The binder covers a patch of helices and adjoining loops on an MGMT family protein from Vibrionaceae, where aromatic, aliphatic and charged side chains lie close together.

Target sequence: MKWNQLLDLLKSSLPLGSITTYGELSDHLFGHREGGQSVRSMLQAAVDSDFTNSRFTNRVIYTNGKVADVNGQIYQLEAEGIEIKDNRVDLSKVKLVTF

Starting nanobody (VHH): EVQLVESGGGVVQPGGSLRLSCAASGFTSDTDWMYWYRQAAGIERELIASILGDRVINYVKSVKGRFTISRDNSENTMYLQMNSLRAEDTGLYYCAKAPTLADLGRGSRNWDYDYWGQGTLVTVSS

Modelled complex:
């Protein structure tokens, strides 16, 4: 079970204009913050299955605020009102969702 | 209120072309996700294409290379140019739009609800 449950969590927990991190999701799913790669793989599987899922997976960024520019992520986050400088979000200025 | 109205459907022969339009009103932004879906009788509604702004575009495999999604520079109208039409393209075509921050401020509940049009019928038959 994999990416379906993770995607449902994002849909129910991450409103437009908010973000979370791979570390937060790893902590929620696995009880530790070391599962970021597994989280990234699940999110990519969701997008591979249905590209509209990127609207939700694009709200997940690296724990240090870094943004990978895939699936239109930067463009979407800026459109949602999230300020991005040098591929990085200032985590003090955003609605960061934790679980 | 956000309203979506599709137009441009009709009857066309196989191999023919149609251009669908989706006029959006209420509130529009060049930075919102918009989509085309279609539904044949007795089948679940099928995603065809998506566009974010005027630049992040995706197609499902069955239409890639034949259909083109685009938006007007004014961003009030989305288009679907459909070429090389086949009988299996017959169906009711819907546009859909994701909410924006402004849409949520106008009393929309839950930021991830999509808005839908009523659909425009495309019939591909000889």
């Amino acid at each position: 079970m994999k990416w379906n449950q993770l995607l449902d969590l994002l849909k129910s927990s991450l409103p437009l204009g908010s973000i979370t991190t791979y570390g937060e999701l790893s902590d929620h799913l696995f009880g530790h913050r070391e599962g970021g790669q597994s989280v990234r793989s699940m999110l990519q599987a969701a997008v591979d299955s249905d590209f509209t899922n990127s609207r939700f997976t694009n709200r997940v960024i690296y724990t240090n605020g870094k943004v990978a520019d895939v699936n239109g992520q930067i463009y979407q986050l800026e459109a949602e009102g999230i300020e991005i400088k040098d591929n990085r979000v200032d985590l003090s200025k955003v609605k960061l969702v934790t679980f | 209120e956000v309203q979506l109205v599709e137009s441009g459907g009709g009857v066309v022969q196989p191999g023919g072309s149609l251009r669908l339009s989706c006029a959006a009103s209420g509130f529009t932004s060049d930075t919102d996700w918009m989509y085309w879906y279609r539904q044949a009788a007795g089948i679940e509604r099928e995603l065809i294409a998506s566009i974010l702004g005027d630049r992040v575009i995706n197609y499902v495999k069955s239409v890639k290379g034949r259909f083109t999604i685009s938006r007007d520079n004014s961003e009030n109208t989305m288009y679907l140019q459909m070429n090389s039409l086949r009988a299996e393209d017959t169906g009711l075509y819907y546009c859909a739009k994701a909410p924006t921050l402004a849409d949520l401020g106008r009393g929309s509940r839950n930021w991830d609800y999509d808005y839908w049009g009523q659909g425009t019928l495309v019939t591909v038959s000889s």

Every structure and effect on binding here is computed by a structure prediction model, not measured. Numbering runs sequentially along each chain, without an antibody scheme. Each variant mutates the baseline, the best nanobody so far, and replaces it only by improving on it.

Is W33Y+G53Y a good idea or a bad idea for binding?

Prediction: Bad idea; modelled binding drops. In CDR1, the binder's Trp33 lies against target Arg55 and hydrogen-bonds to Gln76, while its Gly53 grazes target Tyr75. The variant cannot be placed reliably, so losing the indole and crowding position 53 both remain possible causes.

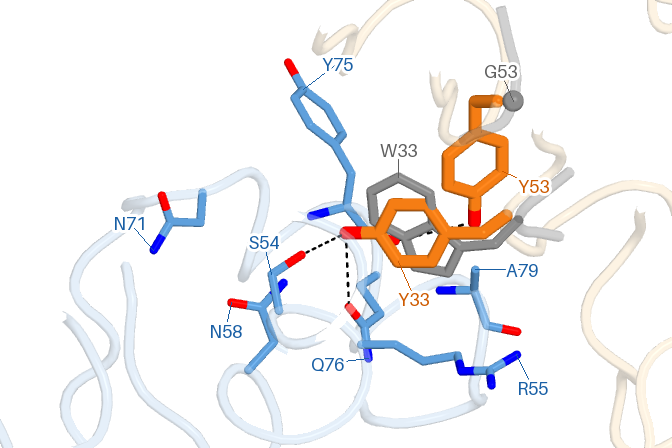
W33Y+G53Y near target Arg55, Tyr75 and Gln76, with old side chains gray, new ones orange and target residues blue. Throughout, dashed lines are the polar contacts of just the one model drawn; a bond that most other predictions lack is treated as absent in the text.

Would the S50L variant bind more weakly than the baseline, or more strongly?

Prediction: More weakly, most likely. Ser50 in CDR2 sits against target Phe51. With leucine no dependable binding arrangement emerges, suggesting little spare room beside that ring.

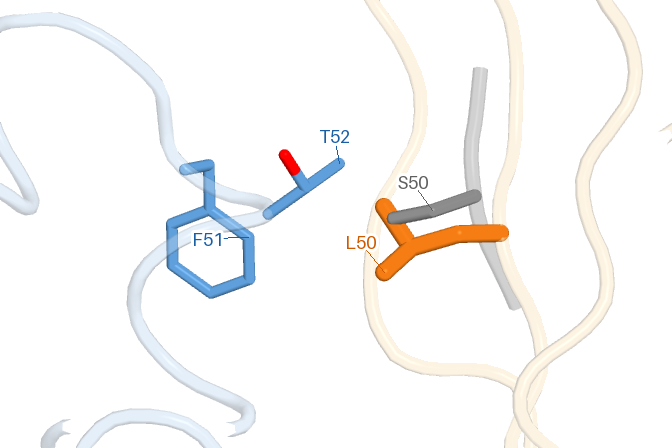
S50L beside target Phe51 and Thr52.

What does W111Y+D112G do to the strength of the complex?

Prediction: It is expected to weaken it. In CDR3, Trp111 covers target Lys11, Pro15 and Leu16, and binder Asp112 forms a salt bridge with target Arg59. The variant has a smaller ring and no charge there, and its placement is uncertain.

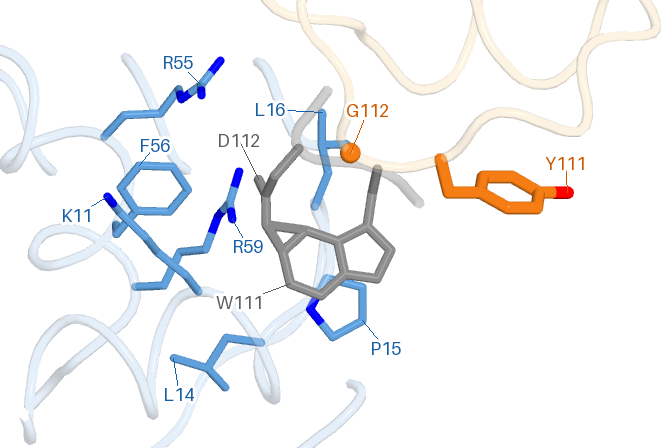
W111Y+D112G laid onto the earlier pose, near target Lys11, Pro15, Leu16 and Arg59.

How about W33R+N58V+W111M: good idea or bad?

Prediction: Bad; computed affinity falls. Both interface tryptophans go, along with CDR2's Asn58, which touches target Phe51. The new contacts are unresolved, though an arginine near target Arg55 could be repelled.

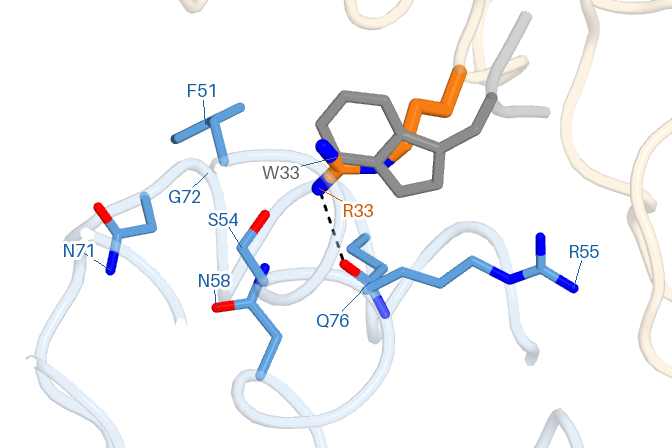
W33R near target Phe51, Arg55 and Gln76.

Would T31Y+G53Y+T100Y loosen or tighten binding?

Prediction: Probably neither; the two come out roughly equal. Replacing marginal contacts, binder Tyr31 meets target Ala79 and binder Tyr53 meets target Tyr75, while position 100 in CDR3 stays peripheral. Binder Leu104 gains target Leu16, but the binder's own Arg55 leaves Tyr75, so gains and losses may cancel.

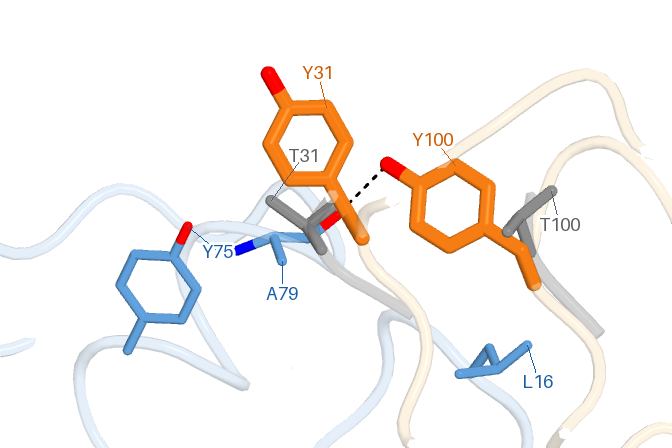
T31Y+T100Y with target Leu16, Tyr75 and Ala79.

What does Y35D+R55H+W111M do to the complex?

Prediction: It weakens the modelled complex, leaving no trustworthy pose. In the baseline, binder Tyr35 rests on target Thr52, binder Arg55 on target Tyr75, and Trp111 on the target's Leu16 patch. Side chains shrink in all three CDRs, and no single mutation can be blamed.

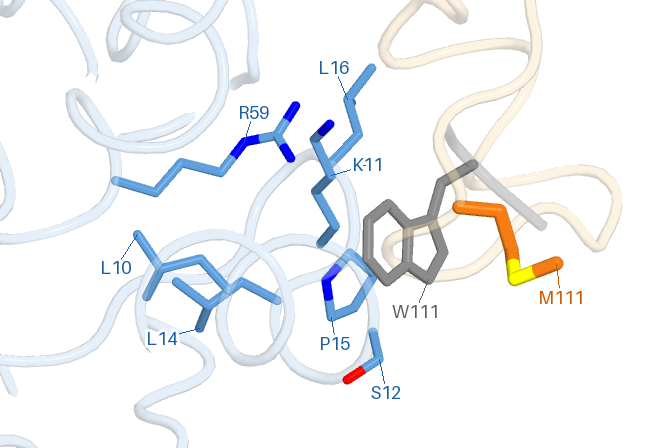
W111M superimposed on the earlier pose, near target Lys11, Pro15 and Leu16.

Is W33D a good or a bad idea?

Prediction: A bad one; predicted binding declines, and the docking becomes uncertain. Aspartate might seem a natural partner for target Arg55, but it probably cannot replace the broad face tryptophan offers that residue, or reach target Gln76.

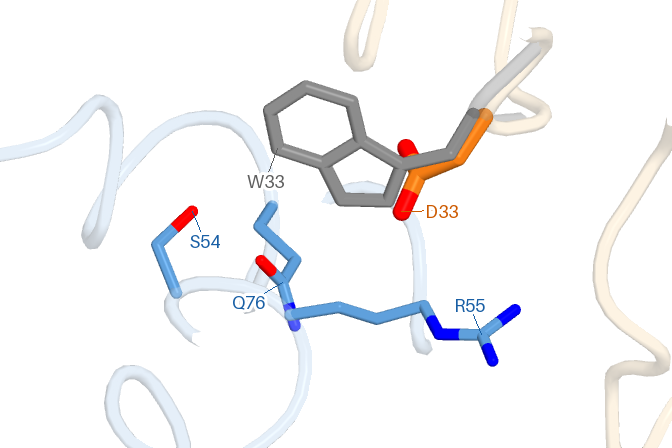
W33D laid onto the earlier pose, beside target Ser54, Arg55 and Gln76.

Would D112E bind less tightly than the baseline, or more?

Prediction: About equally, in the model. The longer CDR3 acid keeps the salt bridge to target Arg59 and also reaches target Phe56, without evident benefit.

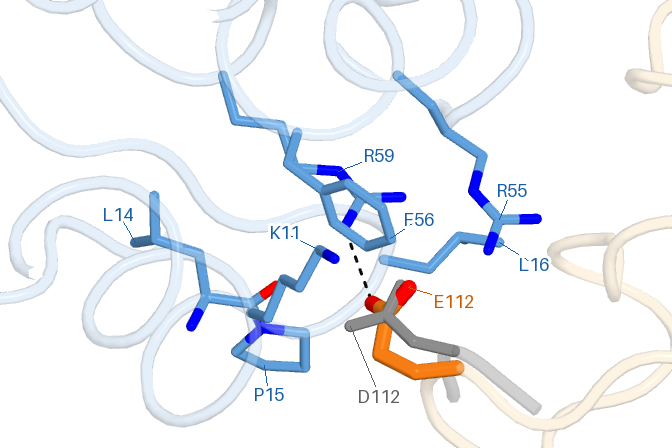
D112E near target Phe56 and Arg59.

How does L52V affect the strength of the complex?

Prediction: It is expected to lower it. Leu52 in CDR2 nestles against target Tyr75 and Gln76. The variant has no well-defined placement; valine, shorter and branched nearer the backbone, may fail to fill that space.

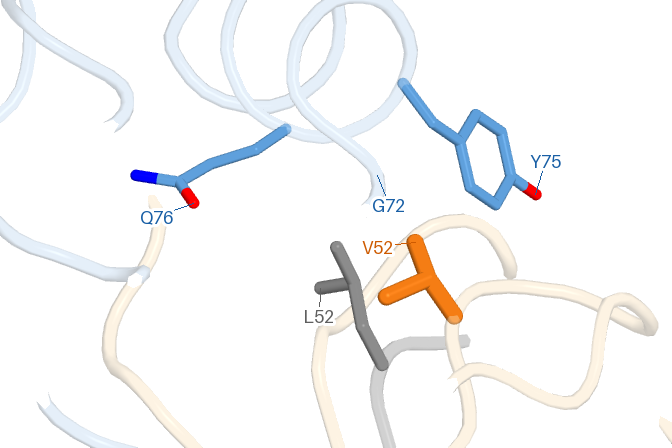
L52V beside target Gly72, Tyr75 and Gln76.

Take W33Q+V56H: good idea or bad?

Prediction: Bad; modelled affinity drops, with no credible geometry to inspect. Glutamine can hydrogen-bond but lacks Trp33's aromatic face, and histidine adds polar bulk where CDR2's Val56 meets target Gly72. Either could contribute.

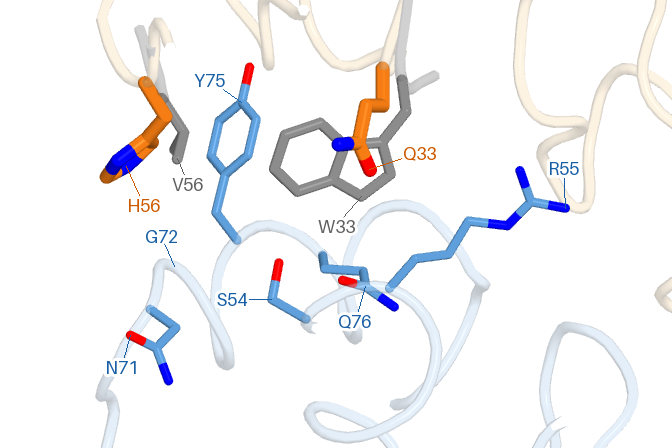
W33Q+V56H near target Arg55, Gly72 and Gln76.

Would G53L+Y59F+A98I be a weaker binder or a stronger one?

Prediction: Weaker, by the computation. In CDR2, Gly53 and Tyr59 only skim target Tyr75 and Phe51, respectively, while CDR3's Ala98 contacts target Arg55. The variant's pose is too doubtful for contacts to explain the loss.

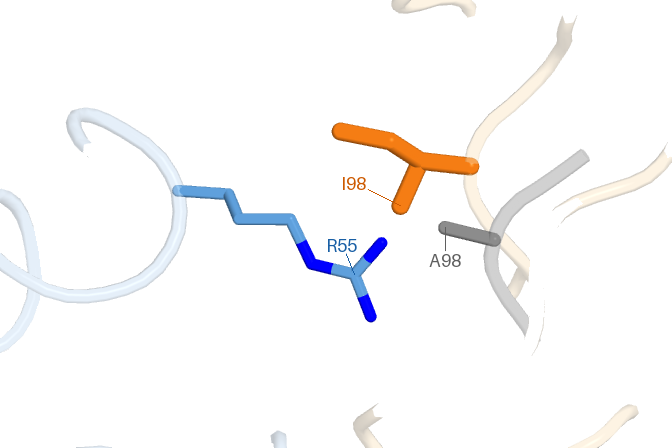
A98I beside target Arg55.

What does N58Q+L101A do to binding strength?

Prediction: Nothing notable is expected. Binder Gln58 touches target Phe51 as asparagine does, and shortening CDR3's Leu101 nearly removes its contact with target Leu16. That contact seems dispensable here.

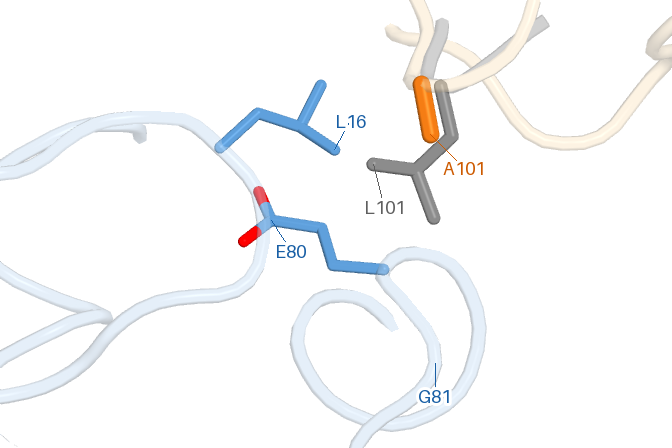
L101A near target Leu16, Glu80 and Gly81.

Is T31Q+A98Y a good idea or a bad one?

Prediction: Neither, really; computed binding holds steady. Binder Gln31 settles against target Tyr75. Binder Tyr98 keeps target Arg55, reaches Leu16 and hydrogen-bonds to Arg59. Why these added contacts bring no gain is unclear, and the starting design remains the baseline.

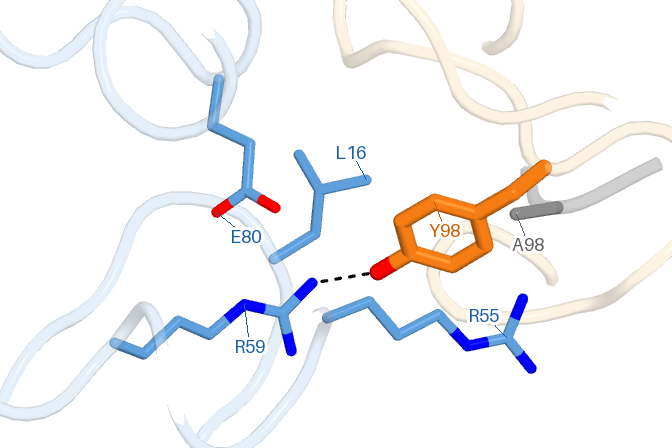
A98Y among target Leu16, Arg55 and Arg59.

Would T31I+S50A bind more weakly or more strongly?

Prediction: Far more strongly, in the model, and it becomes the baseline. Where CDR1's Thr31 only brushes target Tyr75 and Ala79, isoleucine presses against both, plausibly suiting their nonpolar surfaces. Binder Ala50 stays on target Phe51. Nearby, binder Ile57 gains target Phe51 and Asn71, while binder Val56 leaves Gly72. The mutations arrive together, so neither earns sole credit.

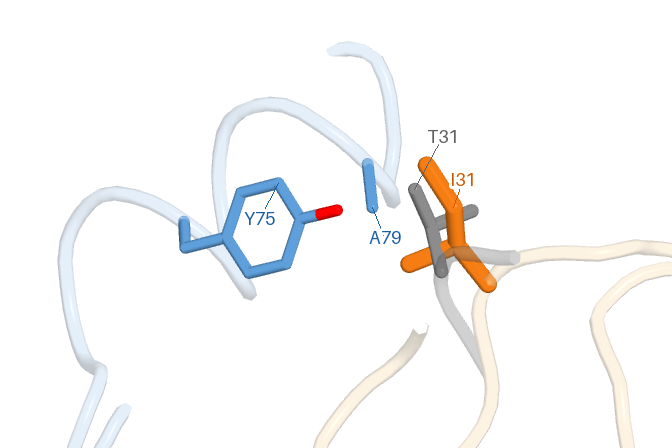
T31I beside target Tyr75 and Ala79.

What does I31M+D54W+A98Y do to the strength of the complex?

Prediction: It greatly weakens the modelled complex, and no reliable arrangement remains. Flexible methionine replaces Ile31 at target Tyr75 and Ala79. Large rings replace binder Asp54, at the edge of Tyr75, and Ala98, against target Arg55. Tyr98 is tolerated in an earlier variant, so its bulk alone is an uncertain explanation.

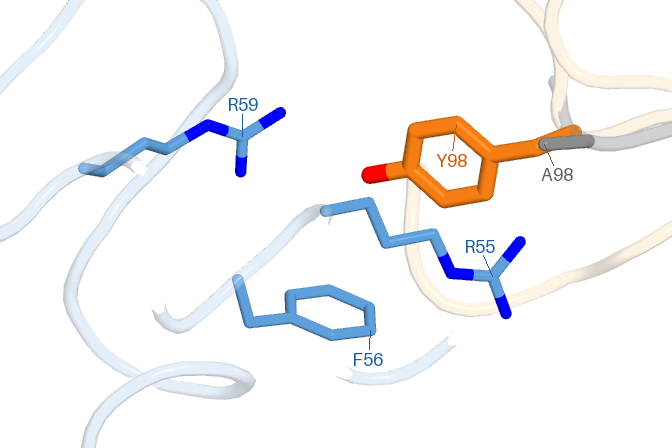
A98Y near target Arg55, Phe56 and Arg59.

And N58Y: good idea or bad for binding?

Prediction: Good idea; predicted affinity rises, and Tyr58 joins the baseline. This CDR2 position still contacts target Phe51, but an aromatic ring probably matches that side chain better than the amide of asparagine or glutamine. Binder Asp54 also gains a hydrogen bond to target Tyr75.

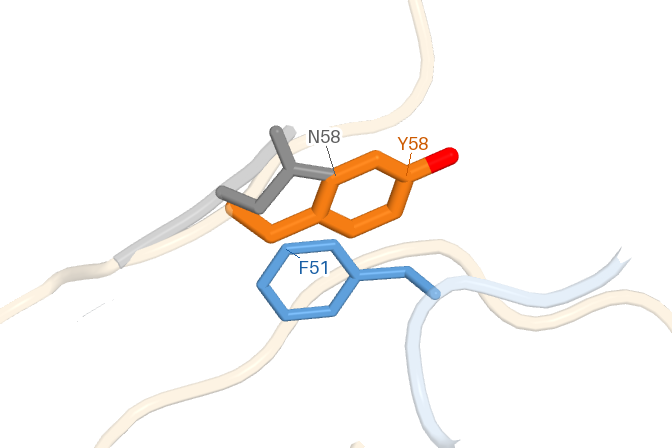
N58Y beside target Phe51.

Would A50S+R55L+T100P make binding weaker or stronger?

Prediction: Stronger, most likely, and all three mutations carry forward. The restored Ser50 keeps target Phe51, and binder Leu55 keeps target Tyr75 without arginine's charge. Pro100 gives up threonine's faint touch on target Leu16 but may reshape CDR3: binder Leu101 trades Leu16 for target Gln76 and hydrogen-bonds through its backbone to Arg59. Binder Tyr35 gains target Arg55, while binder Leu47 and Trp111 lose target Thr52 and Pro15, respectively. The individual contributions cannot be separated.

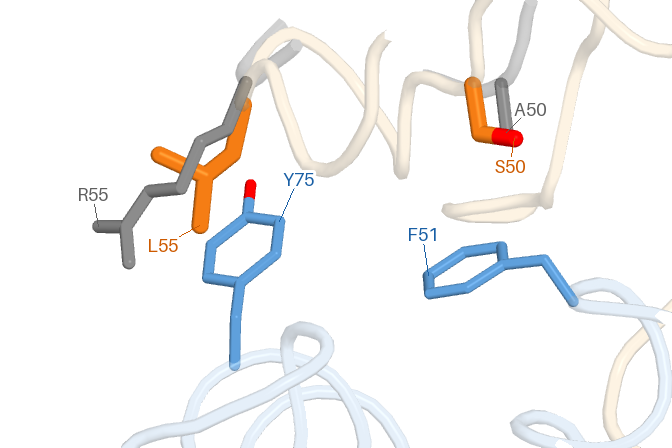
A50S+R55L with target Phe51 and Tyr75.

How does D54W+L55I+W111L change the strength of the complex?

Prediction: No notable change is computed. Binder Trp54, like aspartate, hardly reaches target Tyr75, and Ile55 preserves leucine's contact with that ring. Leu111 loses tryptophan's hold on target Lys11, suggesting this contact now matters little.

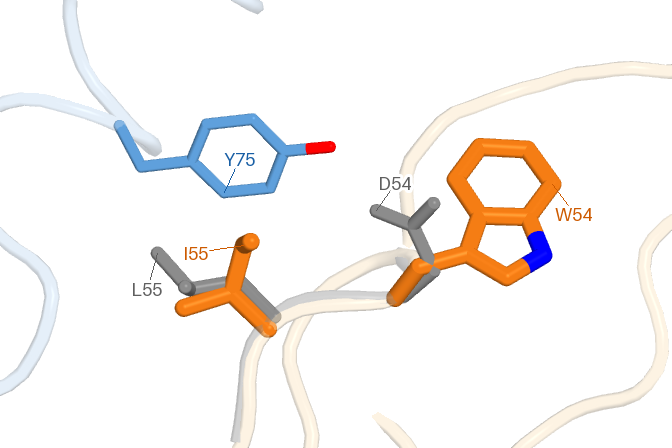
D54W+L55I beside target Tyr75.

Is A98D+W111Q a good idea or a bad idea?

Prediction: Bad; expected binding drops sharply. Binder Asp98 adds a salt bridge to target Arg55, yet binder Tyr35 loses both its hydrogen bond and its packing with that arginine. Gln111 scarcely reaches target Lys11. The new charge may disrupt a better arrangement around the arginine, although neither mutation is tested alone.

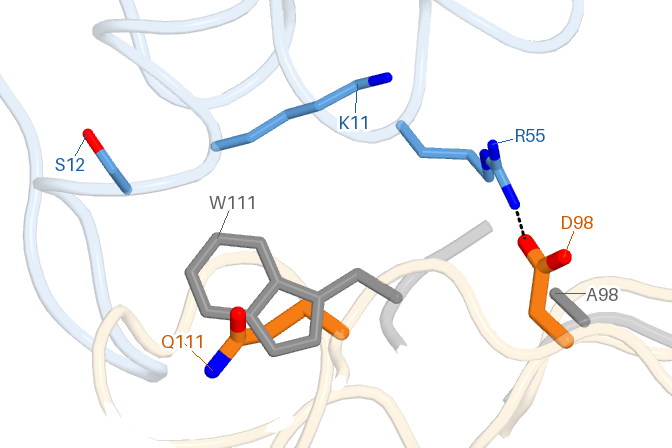
A98D+W111Q near target Lys11, Ser12 and Arg55.

The best design overall carries T31I+R55L+N58Y+T100P and is predicted to bind far better than the start, with a confidently modelled interface.

Final sequence: EVQLVESGGGVVQPGGSLRLSCAASGFTSDIDWMYWYRQAAGIERELIASILGDLVIYYVKSVKGRFTISRDNSENTMYLQMNSLRAEDTGLYYCAKAPPLADLGRGSRNWDYDYWGQGTLVTVSS

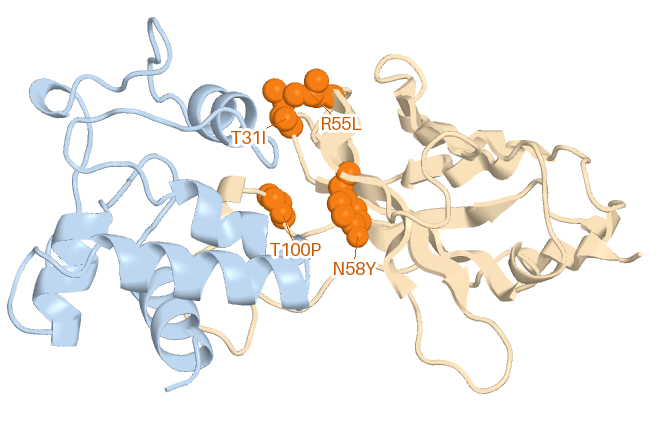
The final complex, with the target pale blue, the binder pale orange and side chains differing from the start as orange spheres.

Against this target, the predictions favor nonpolar cover for two aromatic residues. Target Tyr75 takes aliphatic side chains from binder Ile31, Leu52 and position 55, where leucine or isoleucine serves. Target Phe51 takes an aromatic partner at binder position 58, support from Leu47 and Ile57, and a small serine or alanine at 50.

Around target Arg55, the favored design keeps binder Trp33, which also hydrogen-bonds to target Gln76, along with binder Tyr35, Ala98 and a salt bridge from Asp114. The CDR3 backbone adds hydrogen bonds to target Arg59 and Lys11, perhaps helped by binder Pro100.

The predictions argue against replacing Trp33, shortening Leu52 or putting leucine at 50 and, less certainly, against an acid at 98. Extra contacts alone do not ensure better predicted binding, especially when existing ones are lost in exchange.